# Changes to a minibinder against ribosomal-protein-alanine acetyltransferase

The target was ribosomal-protein-alanine acetyltransferase from Bifidobacteriaceae.

Target sequence: MSDSIQKASDSAQNESNGKAEALRRGGQAALPDSLVVRPLEESDLDAIAGLESDLFAEGAWSRDLVEEEVHSPTRTYLVVSDMADPSHPLAYGGFWFDGDDAELMTIGVDRAWQGRGIGKTLLRTLMDRARILKARRMLLEVRVDNDPALVLYRGLGFSILGIRKRYYQPGNVDAYTMSVDLGVRPGRKPAGFSLPVQPSADM

Starting binder: SKEEIKEKAKKLLEKIEKEQEKAKDQEEKDEIVEEYEEELYEIFQEINKQISSSEGGNDKELLRLEFIVSKLRRRGFF

Predicted structure:
């Protein structure tokens, strides 16, 4: 299978097993408190290109293409960084925005850190950033046979809009086009962090 | 002009798409995109200049062309 096809569809495929792997790992410790999601910065470019090369091999964007993508107009790119080692981002992802819709361009998680919910946290943060920009929805394309990614996306509220036939090569694999509305999330309220337990009747 | 850039981009993309329709696999599609890389790079830069201007940033067709060119250059297919 071509790495360019997987990169284009969903680099979260390597991370999208997060829920399944987390369940298999059971009582694995929570992520370090030092992890943060932040805007991608110039100093991240070499490290992100390294992750890109490792995750996507022959389908990886070159260092120049990574730099070009993150500097392109209409883009928003974030990284997950460890404040204890800020020169080595653990994950990256970004979207394109046209004033109405956001389209997820890529999402990738360091192999050593996959399966821990980092990609889900990053994608949720990207969705929140798109909401700040007043995006009405986020769209993405994903291989129909990528069950872990489909579980991740559905868990974040994405639903299937349609099918693009014979979209991925090799193998003529169809893609789902998926979207999620980015308006006010049902049942979600601004955090009242002083009262973590709320009866469901408050809904 | 913005309209000349759109027309040039559409013609280039149409030409590449027609050639890729004859390709038997992704390797041949990648070779076709590589053949046009210089032209794709130039049009991508021209489109981005227009998007960054006050006139181009709200032009949905220009934004869509930028998206398509970007995906083609990165993925090797439409």
């Amino acid at each position: 299978m071509s790495d360019s096809i997987q990169k284009a569809s969903d680099s979260a495929q390597n991370e999208s097993n997060g829920k399944a792997e987390a369940l298999r790992r059971g009582g694995q410790a929570a992520l370090p408190d030092s992890l943060v999601v932040r805007p991608l910065e110039e100093s991240d470019l070499d490290a992100i290109a390294g992750l890109e090369s490792d995750l996507f091999a022959e389908g990886a964007w070159s260092r120049d293409l990574v730099e070009e993508e993150v500097h392109s107009p209409t883009r928003t790119y974030l990284v997950v960084s460890d404040m204890a080692d800020p020169s080595h981002p653990l994950a990256y992802g970004g979207f394109w925005f046209d004033g109405d819709d956001a389209e997820l361009m890529t999402i990738g998680v360091d192999r050593a850190w996959q399966g821990r919910g980092i990609g889900k946290t990053l994608l949720r943060t990207l969705m929140d950033r798109a909401r700040i920009l007043k995006a009405r929805r986020m769209l993405l394309e994903v291989r129909v046979d990528n069950d872990p990614a489909l579980v991740l996306y559905r868990g974040l509220g994405f639903s299937i809009l349609g099918i693009r036939k014979r979209y991925y090569q090799p193998g003529n694999v169809d893609a789902y086009t998926m979207s999620v509305d980015l308006g006010v999330r049902p049942g979600r309220k601004p955090a009242g962090f002083s009262l973590p337990v709320q009866p469901s009747a408050d809904m | 002009s913005k309209e000349e850039i759109k027309e040039k981009a559409k013609k280039l993309l149409e030409k590449i798409e027609k050639e890729q329709e004859k390709a038997k696999d992704q390797e041949e599609k990648d070779e076709i995109v590589e053949e046009y890389e210089e032209e794709l790079y130039e049009i991508f830069q021209e489109i981005n200049k227009q998007i960054s201007s006050s006139e181009g940033g709200n032009d949905k067709e220009l934004l869509r062309l930028e998206f398509i060119v970007s995906k083609l250059r990165r993925r090797g297919f439409f």

Every structure and every judgment of binding below was computed rather than measured.

## R64I

The first variant replaced binder Arg64, which grazed target Trp96, with isoleucine. Predicted affinity was far lower, and no reliable binding orientation emerged. So faint a contact did not explain the loss. The starting binder remained the template, the best design so far.

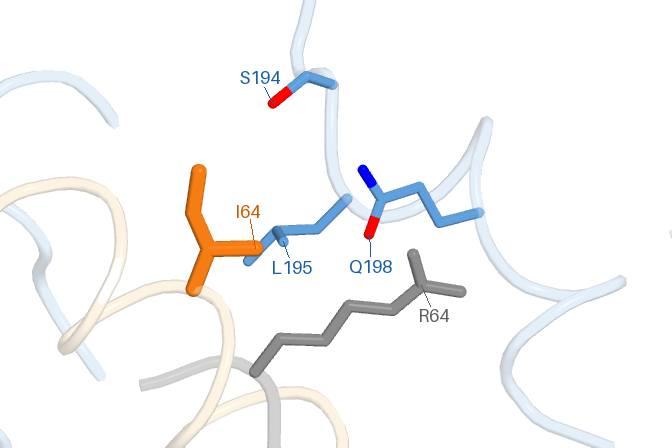
R64I with target Ser194, Leu195 and Gln198, showing the old side chain in gray, the new in orange and target residues in blue. Throughout, dashed lines are the polar contacts of just the one model drawn; the text follows the consensus of the predictions, so the two can differ.

## R74K + F77R

Binder Arg74 lay against target Trp61 and formed salt bridges with Glu68 and Glu69, while binder Phe77, in the same terminal loop, touched target Tyr167 and Tyr168. The variant was a better predicted binder and became the template.

The binder shifted, with Lys74 retaining target Trp61 and Glu69 and Arg77 finding no steady partner. Binder Arg75 lost its contacts with target Glu141 and Tyr167. These losses left the gain unexplained.

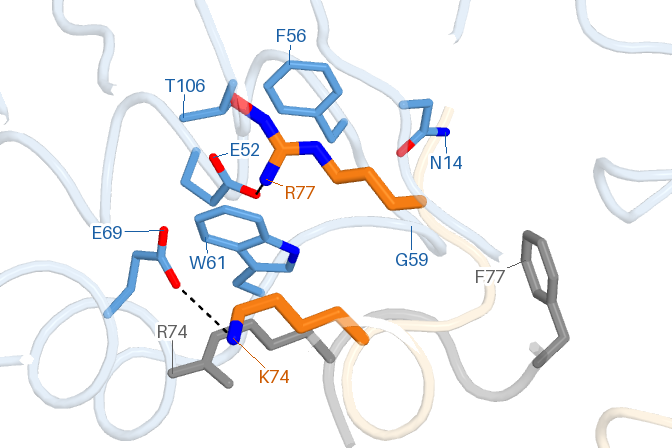
R74K + F77R with target Glu52, Phe56, Trp61 and Glu69.

## Q26E + R77F

Binder Gln26, in helix 2, rested on target Gln169, whereas Arg77 had no lasting contact. The changes were predicted to be very damaging and were discarded. The complex could not be modelled with confidence, leaving the cause unclear.

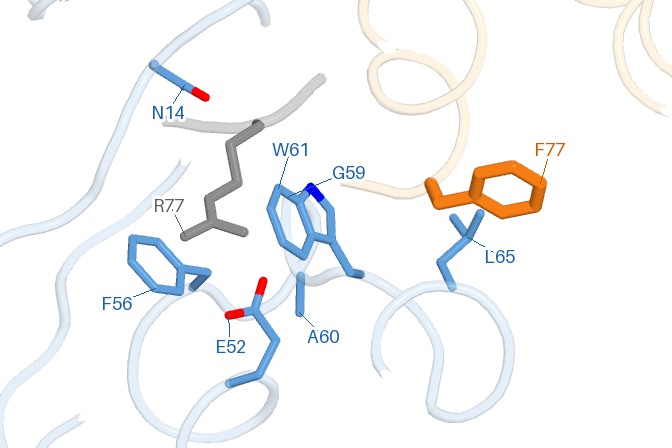
R77F, superimposed on the earlier design's pose, with target Glu52, Phe56 and Trp61.

## I68V + R77E

Neither Ile68, in binder helix 3, nor Arg77 touched the target consistently. This variant was a much poorer predicted binder and was dropped. In a shifted complex, Val68 met target Met203, and Glu77 brushed target Arg164, Arg166 and Tyr167. Reversing the charge at 77 may have drawn the loop into a less favorable position.

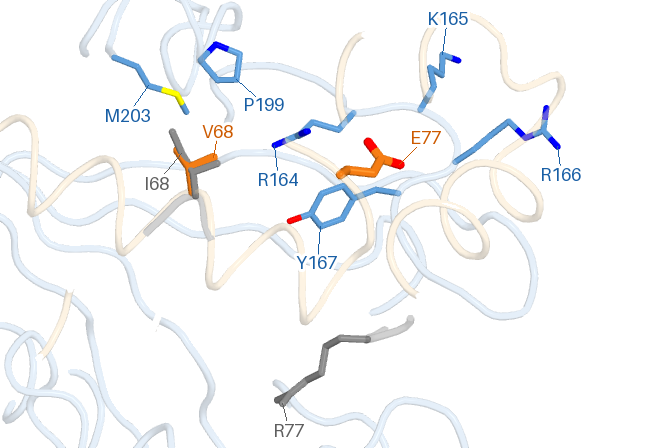
I68V + R77E with target Arg164, Arg166, Tyr167 and Met203, the old binder superimposed on the new pose.

## L13F + E27F

Leu13, in binder helix 1, had no steady target contact, and Glu27 only skimmed target Gln169. The two phenylalanines were expected to reduce affinity and were not kept. Neither engaged the target, but the binder moved, suggesting an indirect effect.

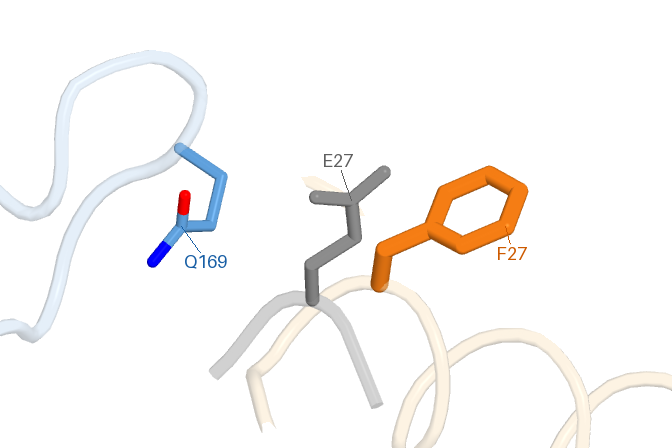
E27F with target Gln169.

## F78L

The binder's last residue, Phe78, lacked a stable partner on the target. Leucine was predicted to be advantageous and entered the template. It touched target Tyr167 only lightly, so the benefit may have come from the accompanying shift of the binder.

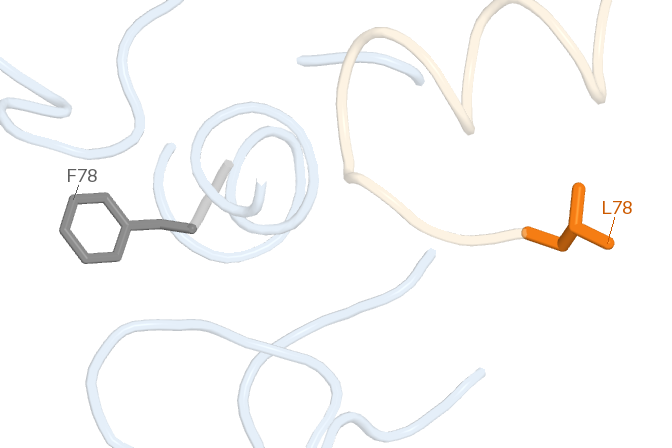
F78L, the old binder superimposed on the new pose, with no target residue near enough to draw.

## R64E + G76N

In this template, binder Arg64 formed a salt bridge with target Asp98, and binder Gly76 grazed target Ile5. The variant's predicted affinity was lower, so the template stood. Neither new residue held a target contact. Losing the attraction to Asp98 was a plausible cause, although this variant could not separate the changes.

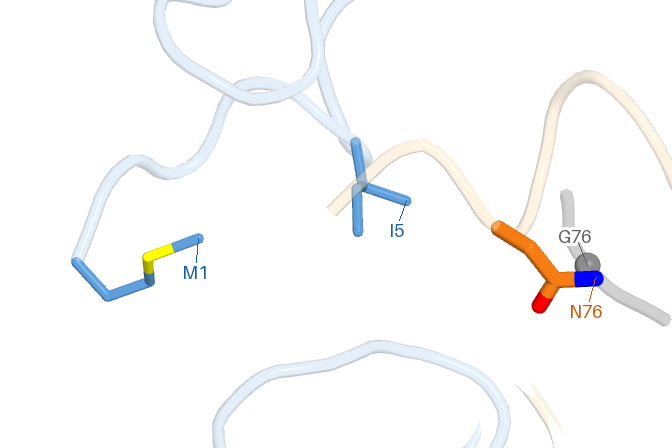
G76N with target Met1 and Ile5.

## F67L + G76N

Binder Phe67, in helix 3, packed against target Trp96, Glu103 and Met105, while Gly76 lay near target Ile5. The pair was predicted to be tolerated, without a gain, and was not adopted. Leu67 kept Trp96 and Met105, and Asn76 had no steady partner. Tolerance of G76N here pointed to R64E as the likelier problem in the preceding variant.

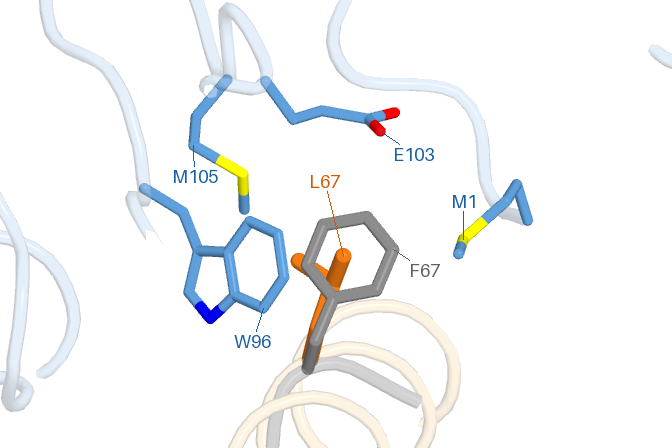
F67L with target Met1, Trp96, Glu103 and Met105.

## F67K + R75Y

Lysine replaced binder Phe67 over target Trp96, Glu103 and Met105, and tyrosine replaced binder Arg75, which leaned on target Tyr167. Predicted affinity fell sharply, and both changes were rejected.

Lys67 gained a salt bridge to target Glu103 but lost Met105, while Tyr75 reached target Ser2, Asp3 and Trp61. The new ion pair may not have repaid the cost of placing a charge on a largely nonpolar patch, though R75Y could also have contributed.

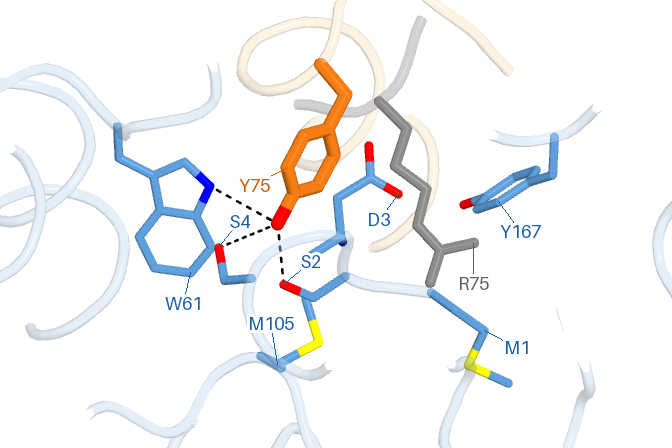
Binder R75Y with target Ser2, Asp3, Trp61 and Tyr167.

## E66N

Glu66, in binder helix 3, made a salt bridge with target Arg75 and a hydrogen bond to target Trp96. Asparagine gave a far poorer predicted binder, so glutamate stayed. Asn66 managed only a hydrogen bond to target Arg75, suggesting that both the charge and the reach of glutamate mattered.

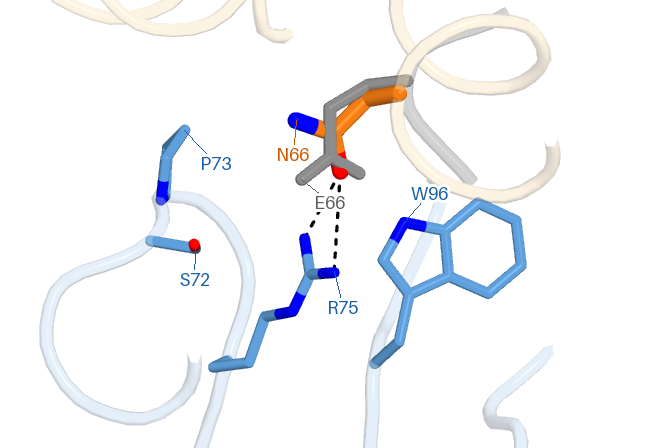
E66N with target Ser72, Pro73, Arg75 and Trp96.

## Q26K + L72Y

Binder Gln26 contacted target Gln169, while Leu72, in helix 3, had no persistent target partner. These changes were expected to reduce affinity greatly and were set aside. The binder shifted, yet Lys26 still met Gln169 and Tyr72 remained unengaged, so the contacts offered no explanation.

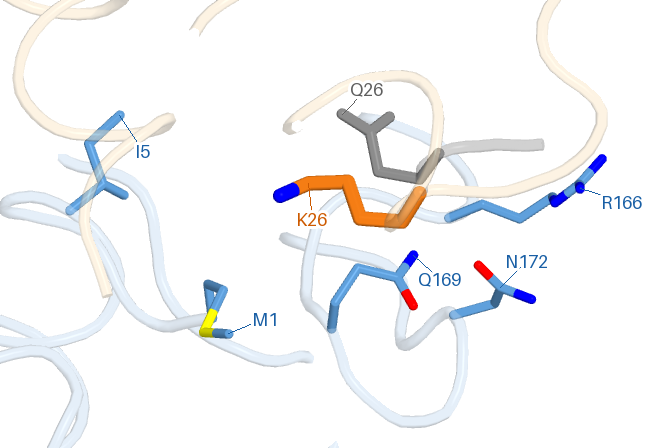
Q26K with target Arg166, Gln169 and Asn172.

## F67L

Leucine alone now replaced binder Phe67 against target Trp96, Glu103 and Met105. Predicted affinity was about the same, and the template was unchanged. In a shifted complex, Leu67 lost Glu103 but kept both nonpolar partners, implying that an aromatic ring was dispensable.

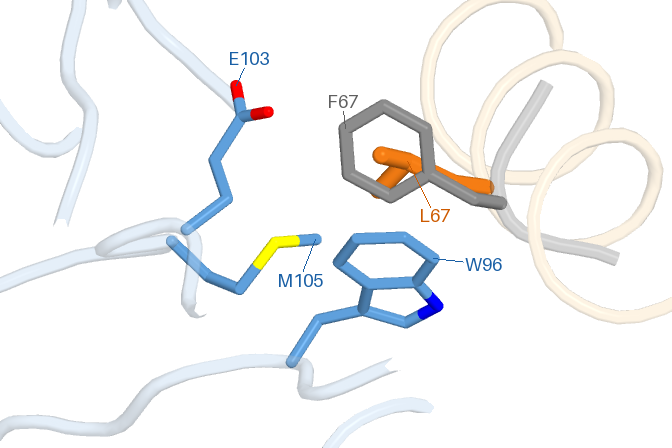
F67L with target Trp96, Glu103 and Met105.

## Y41K + F67L

The same change at 67 was combined with lysine in place of binder Tyr41, a helix 2 residue that brushed target Glu68. The pair was expected to enhance affinity and was carried forward.

Lys41 still only grazed Glu68, and Leu67 covered target Trp96 and Met105. The binder moved, however, giving its Leu63 a backbone hydrogen bond to target Trp96 and its Arg64 a salt bridge to target Asp101. Since F67L alone was neutral, the gain probably depended on Y41K, perhaps through this repositioning.

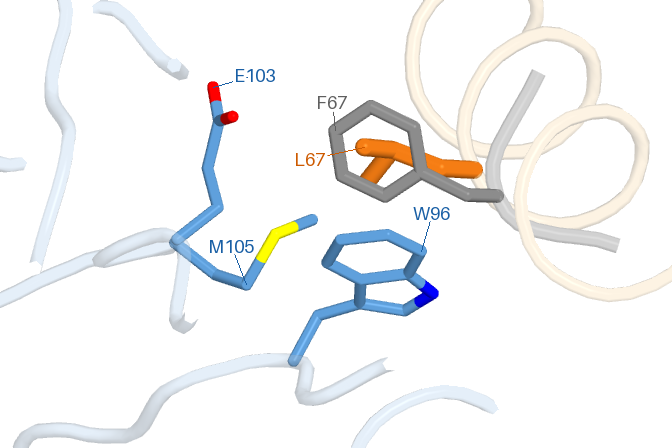
F67L beside target Trp96, Glu103 and Met105.

## L67D + S70D

Binder Leu67 sat on target Trp96 and Met105, and Ser70, one helical turn along, hydrogen-bonded to target Arg75. The aspartates were predicted to be severely damaging and were discarded.

Asp67 lost Met105 and lay near target Glu103, while Asp70 paired with target Arg75 but approached target Glu69. Charge repulsion and lost nonpolar packing probably outweighed the new salt bridge.

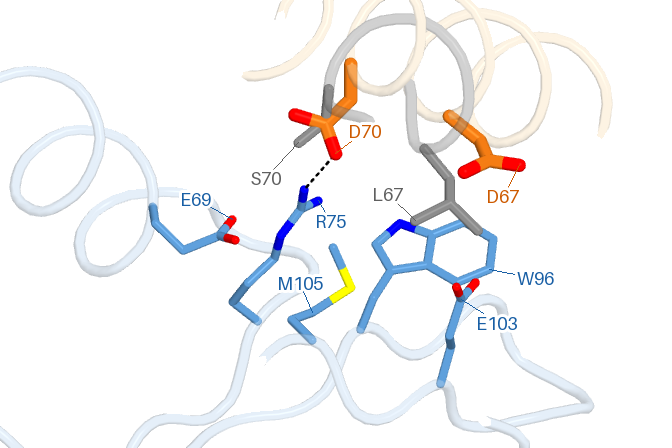
L67D + S70D with target Glu69, Arg75, Trp96, Glu103 and Met105.

## R73N

Arg73, at the end of binder helix 3, formed a salt bridge with target Glu68. With asparagine, predicted affinity was much lower, and the template kept arginine. Asn73 scarcely reached target Leu65 and Glu68, and the binder shifted, consistent with the loss of a charged anchor.

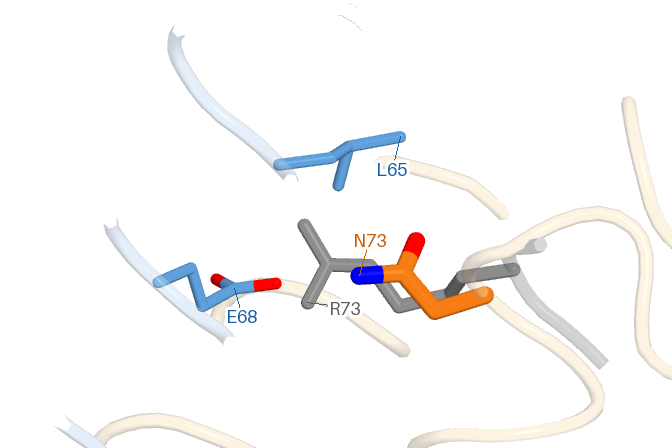
R73N with target Leu65 and Glu68.

## Q26S + L67V

Binder Gln26 now hydrogen-bonded to target Gln169, and Leu67 rested on target Trp96 and Met105. Shortening both produced a much poorer predicted binder, which was dropped. The smaller residues kept those neighbors, but the hydrogen bond to Gln169 vanished, as did the backbone bond between binder Leu63 and target Trp96. Reduced reach at either position may have unsettled the fit.

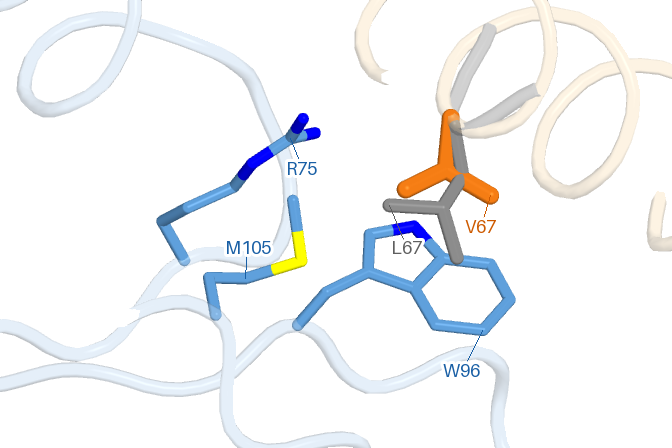
L67V with target Arg75, Trp96 and Met105, the old binder superimposed on the new pose.

## L63F + L78Y

Binder Leu63 touched target Asp98 and made the backbone bond to Trp96, while binder Leu78 had settled against target Trp61 and Leu65. Predicted affinity was higher, and the variant became the template.

Phe63 kept the backbone bond and spread across target Thr74, Trp96, Phe97 and Asp98. Tyr78 packed against target Tyr167 and Tyr168. Broader aromatic packing probably helped, although the binder also shifted and neither change was tested alone.

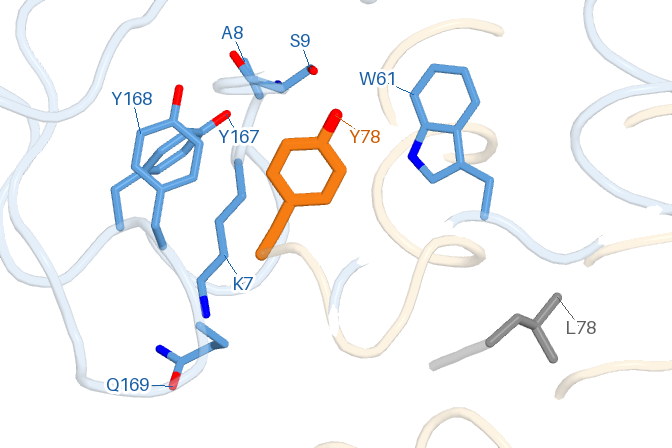
L78Y with target Trp61, Tyr167 and Tyr168, the old binder superimposed on the new pose.

## The resulting design and the target's preferences

This last template, carrying Y41K + L63F + F67L + R74K + F77R + F78Y, was the best overall and a far better predicted binder than the start.

Final binder: SKEEIKEKAKKLLEKIEKEQEKAKDQEEKDEIVEEYEEELKEIFQEINKQISSSEGGNDKELFRLELIVSKLRKRGRY

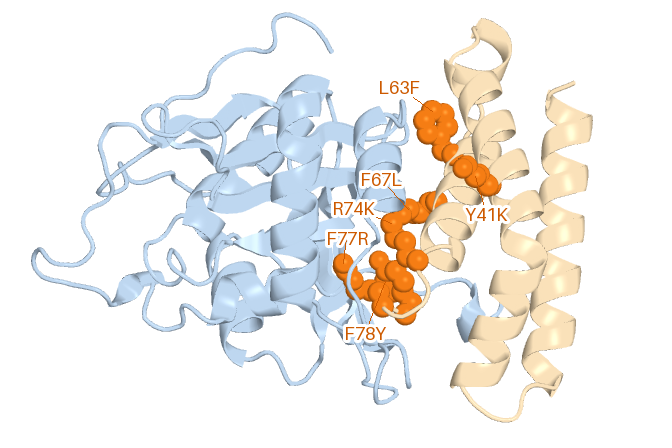
The final complex, with the target pale blue, the binder pale orange and side chains that differ from the start as orange spheres.

The predictions favored an interface carried by binder helix 3 and the following loop. Single changes supported long, charged side chains: Glu66 facing target Arg75, Arg73 facing target Glu68, and Arg64, whose partners varied. Paired changes suggested keeping Ser70 near target Arg75 and Gln26 against target Gln169, and using lysine at 41. In the final model, binder Lys74 and Arg77 also paired with target Glu69 and Glu52, respectively.

Among these polar contacts, the models favored leucine or phenylalanine at 67 over target Trp96 and Met105, along with aromatic residues at 63 and 78 against the target's own rings. They disfavored shortening the charged anchors to asparagine, and variants that put a charge or the smaller valine at 67, even when a new salt bridge formed.